# Redesigning a 72-residue minibinder against thioredoxin, one variant at a time

The target is a thioredoxin from Thioalkalivibrio; the sequence used may be a single domain of it. Thioredoxins are small redox proteins that use a pair of cysteines to reduce disulfide bonds in other proteins.

Target sequence: MSQSSSADKPGASGDLPALDAGGFHHRLQEVPGAAVVLFTRRGCSACHAMGDALRRWQVEGDAPALFCVDAEVDTALVREFEVFHLPALFVFVDGEYHGPLQTPPRVPLLRQALQARLRLPPEEAP

Starting binder: GRKMSKERLYRVLSRALSYINFSKEEIQYILDKLFKGELSEEIKEKIDKKFKENPYSPWSLEDFLEIYEENQ

Folding the sequences together gives this model.
């Protein structure tokens, strides 16, 4: 039994590990440093574009830990983080909510946005 | 959990409606009627249709109404 198959589910964004409401906070507590979570759904072309950019960022080797949430299934998480529009990106640092990212789906802009967000103090979670 | 203030609840619901392309005037009308307990089934059906048409909103009419009801 592989740890990856028992710990993470296939996500709405393809290869990004999926988080659901039952495991969201526990899984993020296991990630030292920065993690970025994509809220996404099927049939959302902008979500697909963001997922693709995040996967390209992983290939470049300096991405944070990346995860996705299926916003059609995990409505409890959608409510908790007050997600009004998809795609949505949120930063966690050492398992604690840090704040949202607003950026086009391009690796250099994602990198810049994350670095800018990390220089700011954490926001209160919604 | 904790209930949202009326001001925050109005803002949250207003943002949700804005993202499915209701105008500012339509949002005011919908929310005024909702908070008075007077939201018609006709208007609910319009909201439902707009949520279903918009792939970028993770909300449904059911979610919208539940968030309101949970904070009364």
């Amino acid at each position: 039994m592989s740890q990856s198959s028992s710990a993470d589910k296939p996500g709405a964004s393809g290869d990004l590990p999926a988080l659901d409401a039952g495991g969201f906070h526990h899984r993020l507590q296991e990630v030292p440093g920065a993690a970025v979570v994509l809220f996404t759904r099927r049939g959302c072309s902008a979500c697909h574009a963001m997922g693709d950019a995040l996967r390209r960022w992983q290939v470049e080797g300096d991405a944070p830990a990346l995860f996705c949430v299926d916003a059609e299934v995990d409505t409890a998480l959608v409510r908790e983080f007050e997600v009004f529009h998809l795609p949505a990106l949120f930063v966690f640092v050492d398992g604690e909510y840090h704040g949202p990212l607003q950026t086009p789906p391009r690796v250099p802009l994602l990198r810049q946005a994350l670095q800018a967000r990390l220089r700011l103090p954490p926001e209160e979670a919604p | 959990g904790r209930k949202m203030s009326k001001e925050r609840l109005y803002r949250v619901l207003s943002r949700a409606l804005s993202y499915i392309n209701f105008s500012k005037e339509e949002i005011q009308y919908i929310l005024d009627k909702l908070f008075k307990g007077e939201l018609s089934e006709e208007i609910k059906e319009k909201i439902d249709k707009k949520f279903k048409e918009n792939p970028y909103s993770p909300w449904s009419l059911e979610d919208f109404l539940e968030i309101y009801e949970e904070n009364q």

Structures and binding effects alike were computed, not measured; they are plausible, but remain predictions.

The site centred on a target loop, Glu82 to Leu86, with Phe84 as its main greasy surface. Target Arg79, on a neighbouring helix, added positive charge, and the stretch from Arg41 to Ala46 formed another edge.

The starting binder met this surface with three regions. On its first helix, Arg8 formed a salt bridge with target Glu82, while Val12 and Arg15 lay against Phe84. Tyr19, in the following loop, covered Phe84 and His85. A later loop supplied Tyr56, Pro58 and Trp59, and the last helix placed Asp63, Glu66, Ile67 and Glu70 around target Arg79.

Each variant below was built on the working design, meaning the best predicted binder up to that point.

## M4L

This replacement swapped methionine for leucine in the loop before the binder's first helix. Predicted binding was essentially unchanged, so Met4 stayed in the working design.

Met4 had only a marginal contact with target Glu82, and Leu4 had no lasting one. Binder Ala16 gained a contact with Phe84. Exchanging one greasy side chain for another at the fringe probably had little to disturb.

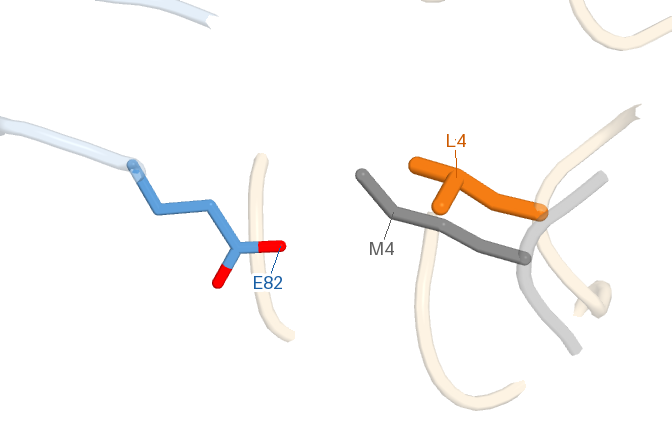
Close-up of M4L beside target Glu82, with the old side chain in gray, the new one in orange and the target residue in blue. Throughout, dashed lines are the polar contacts of just the one model drawn; the text counts only contacts that most of the models share.

## W59L

Here the large aromatic Trp59, in the binder's later loop, became leucine. The variant was a far poorer predicted binder, and Trp59 was kept.

Trp59 had done two jobs: its side chain hydrogen-bonded to the backbone of target Val83, and it lay against Phe84. Leucine is greasy but smaller, and its side chain cannot hydrogen-bond, which probably explains much of the loss. The model of the variant was too uncertain to give reliable contacts.

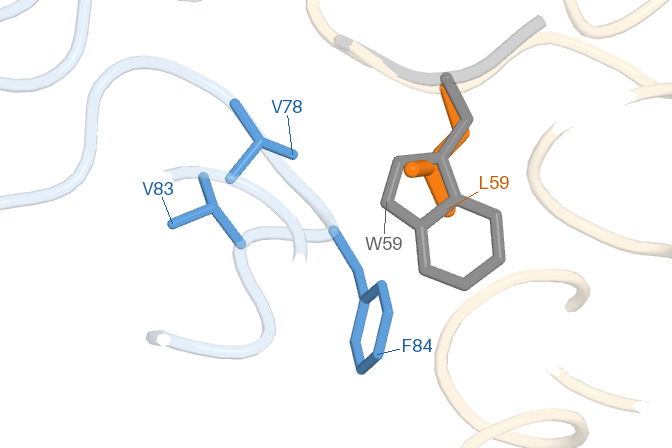
Close-up of W59L, with target residues Val78, Val83 and Phe84 drawn.

## Y19L/E66D

This variant changed Tyr19, in the loop after the first helix, to leucine, and Glu66, on the last helix, to aspartate. The pair was predicted to bind far more weakly, and neither replacement was carried forward.

Tyr19 had covered target Phe84 and His85, while Glu66 had paired with target Arg79 and rested against it. Leucine lacks tyrosine's aromatic ring, and aspartate keeps the negative charge on a shorter side chain. Either change could have hurt, but they were made together and the new interface was not predicted reliably, so the loss cannot be assigned.

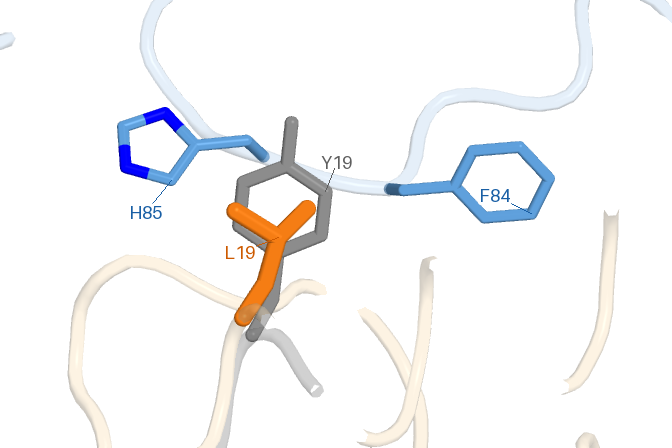
Close-up of the Y19L replacement, with target residues Phe84 and His85 drawn.

## P55T

Pro55, at the start of the binder's contact loop, was replaced by threonine. The variant ranked level with the working design, which therefore kept its proline.

Pro55 had only slight contacts with target Arg41, Gly43, Cys44 and Leu86; Thr55 kept all but the one to Cys44. Next door, Tyr56 lost its packing against Cys44 and its hydrogen bond to Ser45. Since the prediction hardly moved, those contacts may have contributed little in this setting.

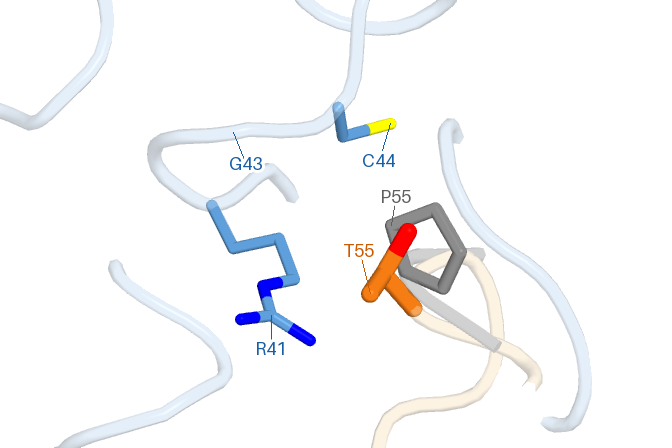
Close-up of P55T, with target residues Arg41, Gly43 and Cys44 drawn.

## N54I

One residue earlier in the same loop, polar Asn54 became greasy isoleucine. This brought a predicted loss in binding, and the asparagine was retained.

Asn54 had only grazed target Arg41, so there was little direct contact to lose. A greasy side chain near a charged arginine is a plausible mismatch, but the variant's interface was too uncertain to show whether that was the cause.

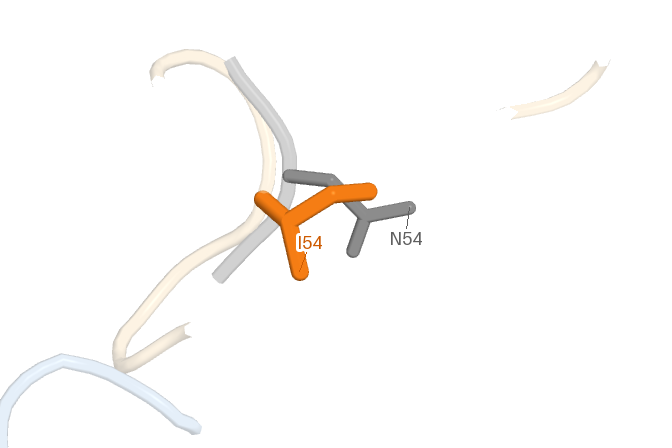
Close-up of N54I, with the variant laid onto the earlier design's pose and no target residue close enough to be drawn.

## R8Y/E66Q

Two charged residues were replaced together: Arg8 on the first helix by tyrosine, and Glu66 on the last helix by glutamine. Predicted binding fell sharply, and both original residues stayed.

Arg8 had formed a salt bridge with target Glu82, and Glu66 had formed one with target Arg79. Neither tyrosine nor glutamine normally carries the charge needed to replace those pairings, so losing charge at both ends of the interface is a reasonable explanation. The variant does not show which loss mattered more, and its own contacts could not be read with confidence.

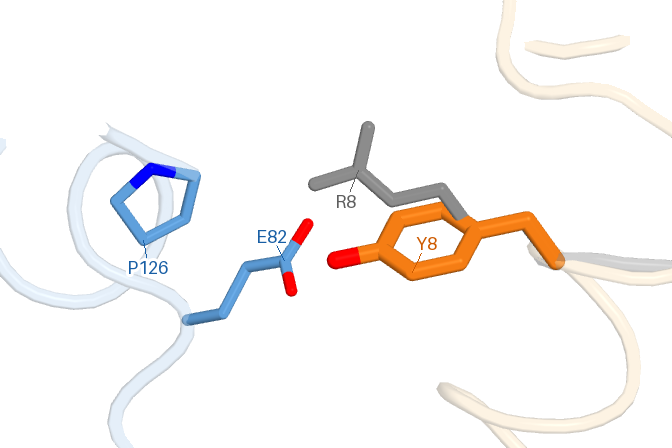
Close-up of the R8Y replacement, with the variant laid onto the earlier design's pose and target residues Glu82 and Pro126 drawn.

## K24E

Lys24, on the binder's second helix, was changed to glutamate, reversing its charge. The variant was a better predicted binder, so Glu24 entered the working design.

Neither lysine nor glutamate had a lasting contact with the target at this position. The gain therefore has no explanation in the direct contacts. An effect within the binder or from longer-range charge is possible, but nothing here demonstrates either.

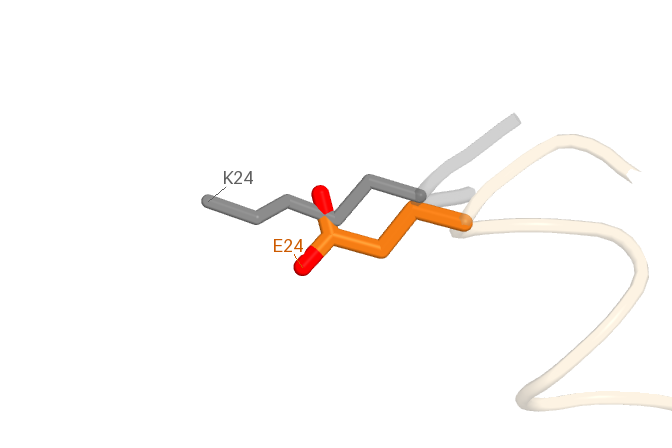
Close-up of K24E, where no target residue is close enough to be drawn.

## Y56M

Tyr56, in the middle of the contact loop, was replaced by methionine. On its own, this replacement was predicted to diminish binding, and tyrosine remained.

Tyr56 had lain against target Cys44, Ala46 and His85, with a hydrogen bond to Ser45 and a backbone-to-backbone hydrogen bond with Leu86. Met56 kept the His85 contact and the backbone bond but lost the rest. Methionine is greasy and has no hydroxyl group, so the smaller set of contacts offers a likely reason for the decline.

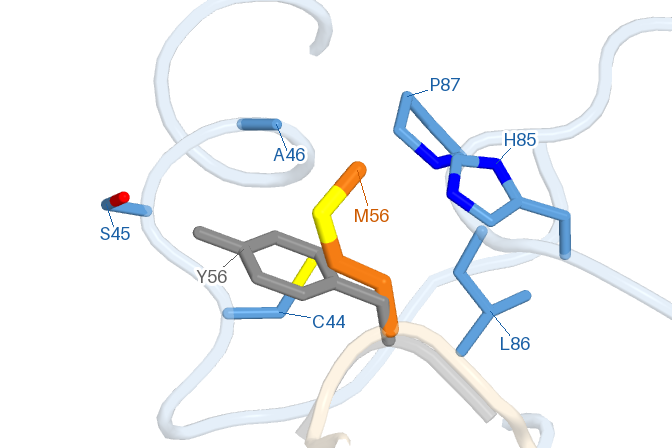
Close-up of Y56M, with target residues including Cys44, Ser45, Ala46, His85 and Leu86 drawn.

## P58A

Pro58, between Ser57 and Trp59 in the contact loop, was cut back to alanine. This was a far poorer predicted binder, and the proline was kept.

Pro58 had filled a greasy patch formed by target Val78, Val83, Phe84 and Leu86. Alanine is also nonpolar but smaller, so it probably covered that patch less well. The predicted interface was too unsure to show which contacts survived.

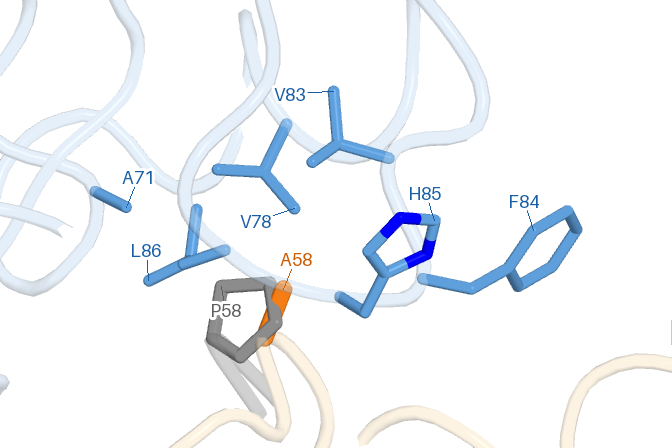
Close-up of P58A, with target residues including Val78, Val83, Phe84 and Leu86 drawn.

## Y56W/P58N

This variant put the larger aromatic tryptophan at position 56 and polar asparagine at position 58. Together they caused a large predicted loss, and both were dropped.

Tyr56 had reached from target Cys44 to His85, while Pro58 had sat on the greasy patch around Val83 and Phe84. Asparagine's polarity suits that patch poorly, and tryptophan's bulk may also have been hard to fit. With both changed and no dependable interface, their shares cannot be separated.

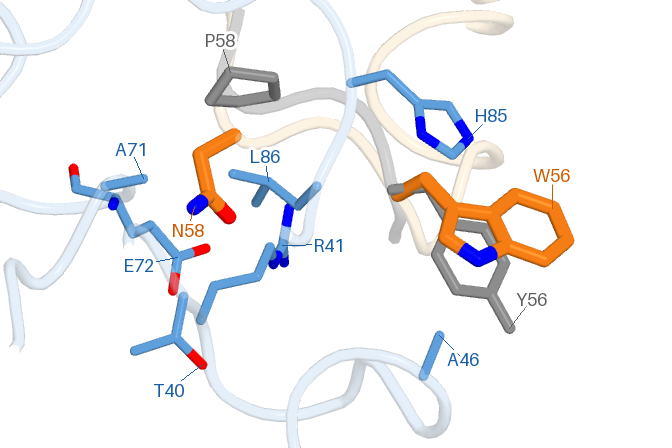
Close-up of Y56W/P58N, with the variant laid onto the earlier design's pose and target residues including Arg41, Ala46, His85 and Leu86 drawn.

## R8A/S57R

Arg8 on the first helix became alanine, while Ser57 in the contact loop became arginine. The double variant was predicted to bind much more weakly, so the working design was unchanged.

Alanine could not replace Arg8's salt bridge with target Glu82. Ser57 had made only slight contact with target Arg41 and Phe84, and the new arginine put a second positive charge near Arg41. Both changes look unfavourable in terms of charge, but the paired result credits neither, and the model did not settle on a trustworthy interface.

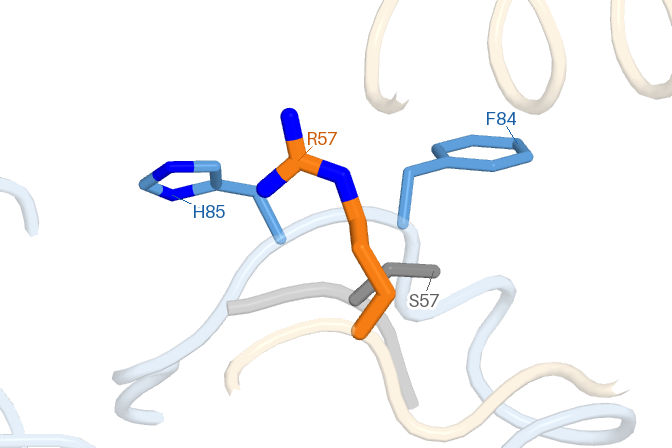
Close-up of the S57R replacement, with the variant laid onto the earlier design's pose and target residues Phe84 and His85 drawn.

## Y56H/E66R

Tyr56 was changed to histidine and Glu66, on the last helix, to arginine. This was another far poorer predicted binder, and both replacements were discarded.

The clearest conflict was at position 66, where glutamate had formed a salt bridge with target Arg79. Arginine there set like charge against like, a probable source of trouble. Histidine also replaced Tyr56, however, so the loss belongs to the pair, and the new contacts were not reliably modelled.

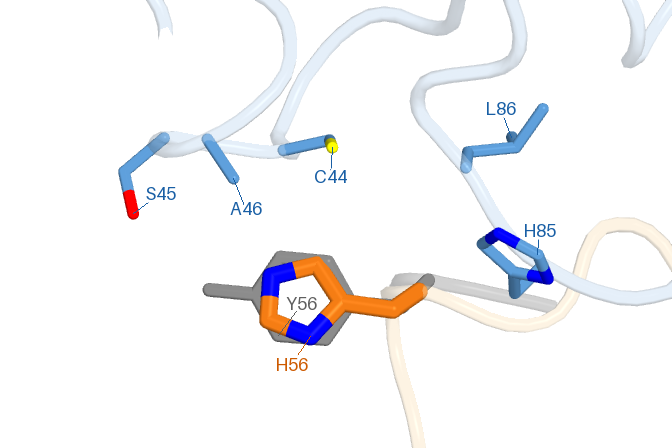
Close-up of the Y56H replacement, with target residues Cys44, Ser45, Ala46, His85 and Leu86 drawn.

## Y56F/S57E

Here phenylalanine replaced Tyr56, and glutamate replaced its neighbour Ser57. The pair was predicted to diminish binding severely, leaving both original residues in place.

Phenylalanine keeps the aromatic ring but lacks the hydroxyl, so its side chain could not maintain the hydrogen bond to target Ser45. Glutamate near target Arg41 might have looked favourable by charge, yet any such attraction did not rescue the variant. No confident interface emerged to show why.

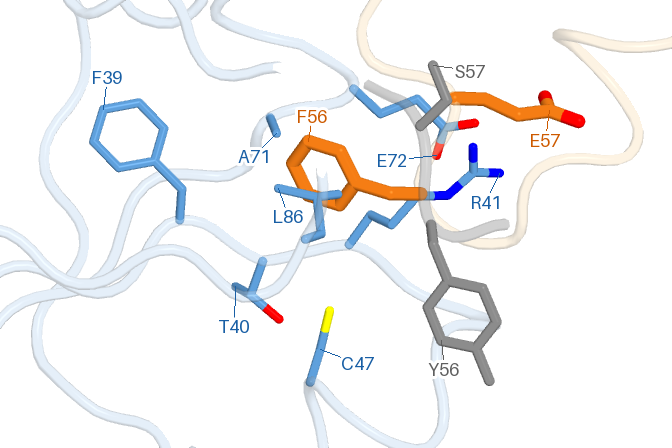
Close-up of Y56F/S57E, with the variant laid onto the earlier design's pose and target residues including Arg41, Cys47 and Leu86 drawn.

## V12I

Val12, on the target-facing side of the first helix, was extended to isoleucine. The result was a predicted gain, and Ile12 joined Glu24 in the working design.

Val12 had rested against target Phe84. Ile12 kept that contact and added one with Glu82. Isoleucine is slightly larger and just as greasy, so the modest extra coverage is a likely reason for the improvement.

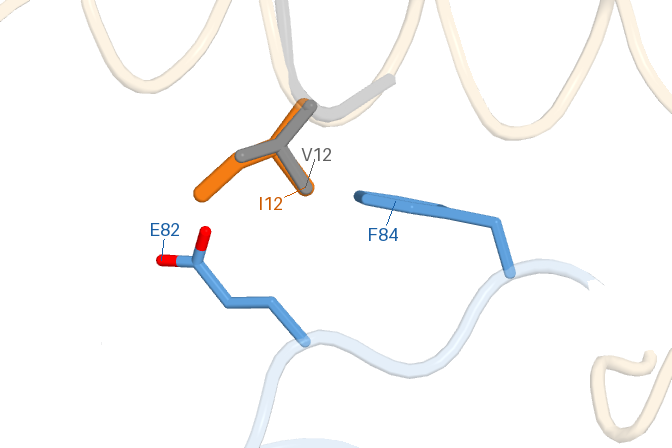
Close-up of V12I, with target residues Glu82 and Phe84 drawn.

## Y19P/Y56M

This variant combined proline at position 19, in the loop after the first helix, with methionine at position 56, in the contact loop. It was predicted to bind more tightly, and both replacements were carried forward.

Pro19 kept the contact with target Phe84 but lost the one with His85. Met56 still met His85 and kept its backbone bond with Leu86, while giving up Tyr56's contacts with Cys44 and Ala46 and the hydrogen bond to Ser45. The listed contacts therefore shrank, and they do not explain the gain. Y56M alone had been worse before Ile12 was present, so the benefit may come from Pro19, the combination or the changed background.

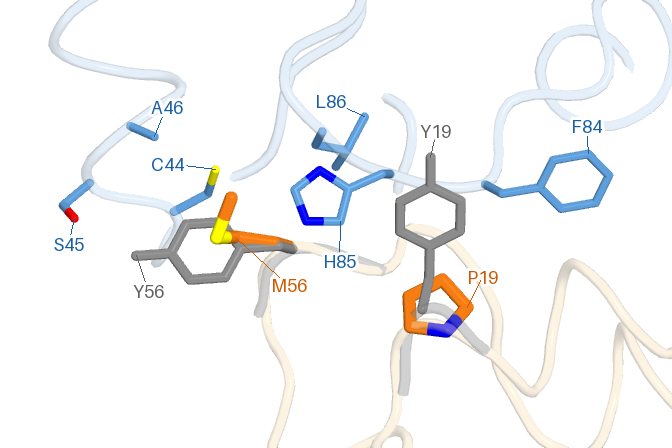
Close-up of Y19P/Y56M, with target residues Cys44, Ser45, Ala46, Phe84, His85 and Leu86 drawn.

## F51A/S57A

Phe51, on the third helix, and Ser57, in the contact loop, were both reduced to alanine. Predicted binding dropped steeply, and neither change was kept.

Phe51 had no lasting target contact. Ser57's backbone had been hydrogen-bonded to target Arg41; Ala57 lost that bond and only skimmed Phe84. Pro19 also lost its contact with Phe84. Removing a large aromatic side chain at position 51 may have disturbed the binder itself, but the pairing leaves that unproven.

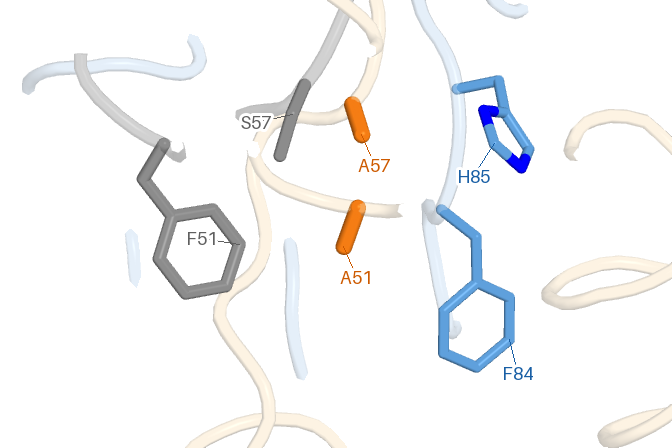
Close-up of F51A/S57A, with target residues Phe84 and His85 drawn.

## P58A in the updated design

The proline-to-alanine replacement was tested again, now alongside Ile12, Pro19, Glu24 and Met56. It was once more a poorer predicted binder, though not by as wide a margin as before, and Pro58 stayed.

Ala58 kept its contacts with target Val83, Phe84 and Leu86 but lost Val78. It gained a backbone-to-backbone hydrogen bond with Phe84, Pro55's backbone bonded to Arg41, and Met56 touched Ala46. Ser57's backbone bond to Arg41 disappeared. The smaller side chain's reduced greasy coverage probably outweighed the gains.

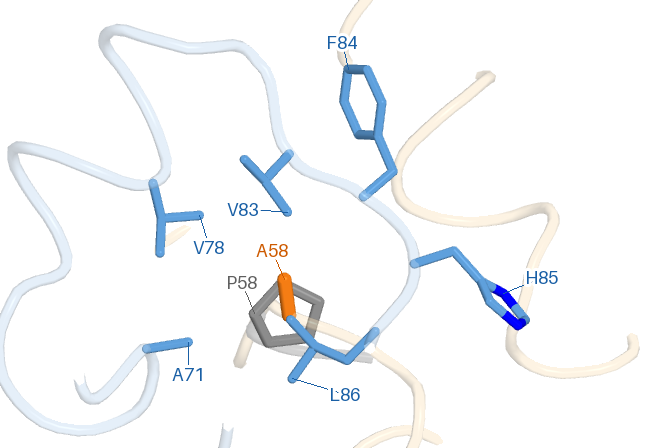
Close-up of P58A in the updated design, with target residues including Val78, Val83, Phe84 and Leu86 drawn.

## The resulting design

The best predicted binder carried V12I, Y19P, K24E and Y56M. It was predicted to bind far more tightly than the starting design, with a confidently modelled interface.

Final binder: GRKMSKERLYRILSRALSPINFSEEEIQYILDKLFKGELSEEIKEKIDKKFKENPMSPWSLEDFLEIYEENQ

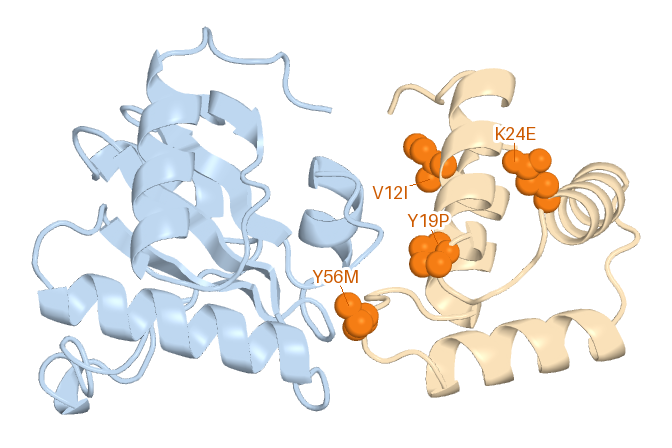
The whole final complex, with the target in pale blue, the binder in pale orange and the side chains that differ from the start shown as orange spheres.

## What this target wants from a binder

The predictions favor a greasy first-helix face against target Phe84. Isoleucine at position 12 did better than valine, and Arg15, Ala16 and Pro19 also touched Phe84 in the final model. Proline at 19 was accepted alongside Met56; leucine there appeared only in a failed pair, so it was not judged alone.

In the contact loop, Pro58 and Trp59 have the clearest support. Position 58 wants a compact, greasy side chain that still fills the patch around Val78, Val83, Phe84 and Leu86; alanine fell short twice. Position 59 favors tryptophan, which combines aromatic coverage with a side-chain hydrogen bond to Val83's backbone. Position 56 depends on context: methionine lost alone but was part of a later gain.

Charge should complement the target. Arg8 and Arg11 both paired with Glu82 in the final model, and Glu70 paired with Arg79. Replacements at Arg8 and Glu66 always accompanied large predicted losses, but always alongside another edit, so keeping those residues is a cautious choice, not an isolated lesson.

Avoid shrinking Pro58 or Trp59, and be wary of a greasy residue at 54. Changes at Ser57 also fared badly, though only in pairs. Finally, K24E shows that a position without target contact can still matter to the prediction, even when the contacts cannot say why.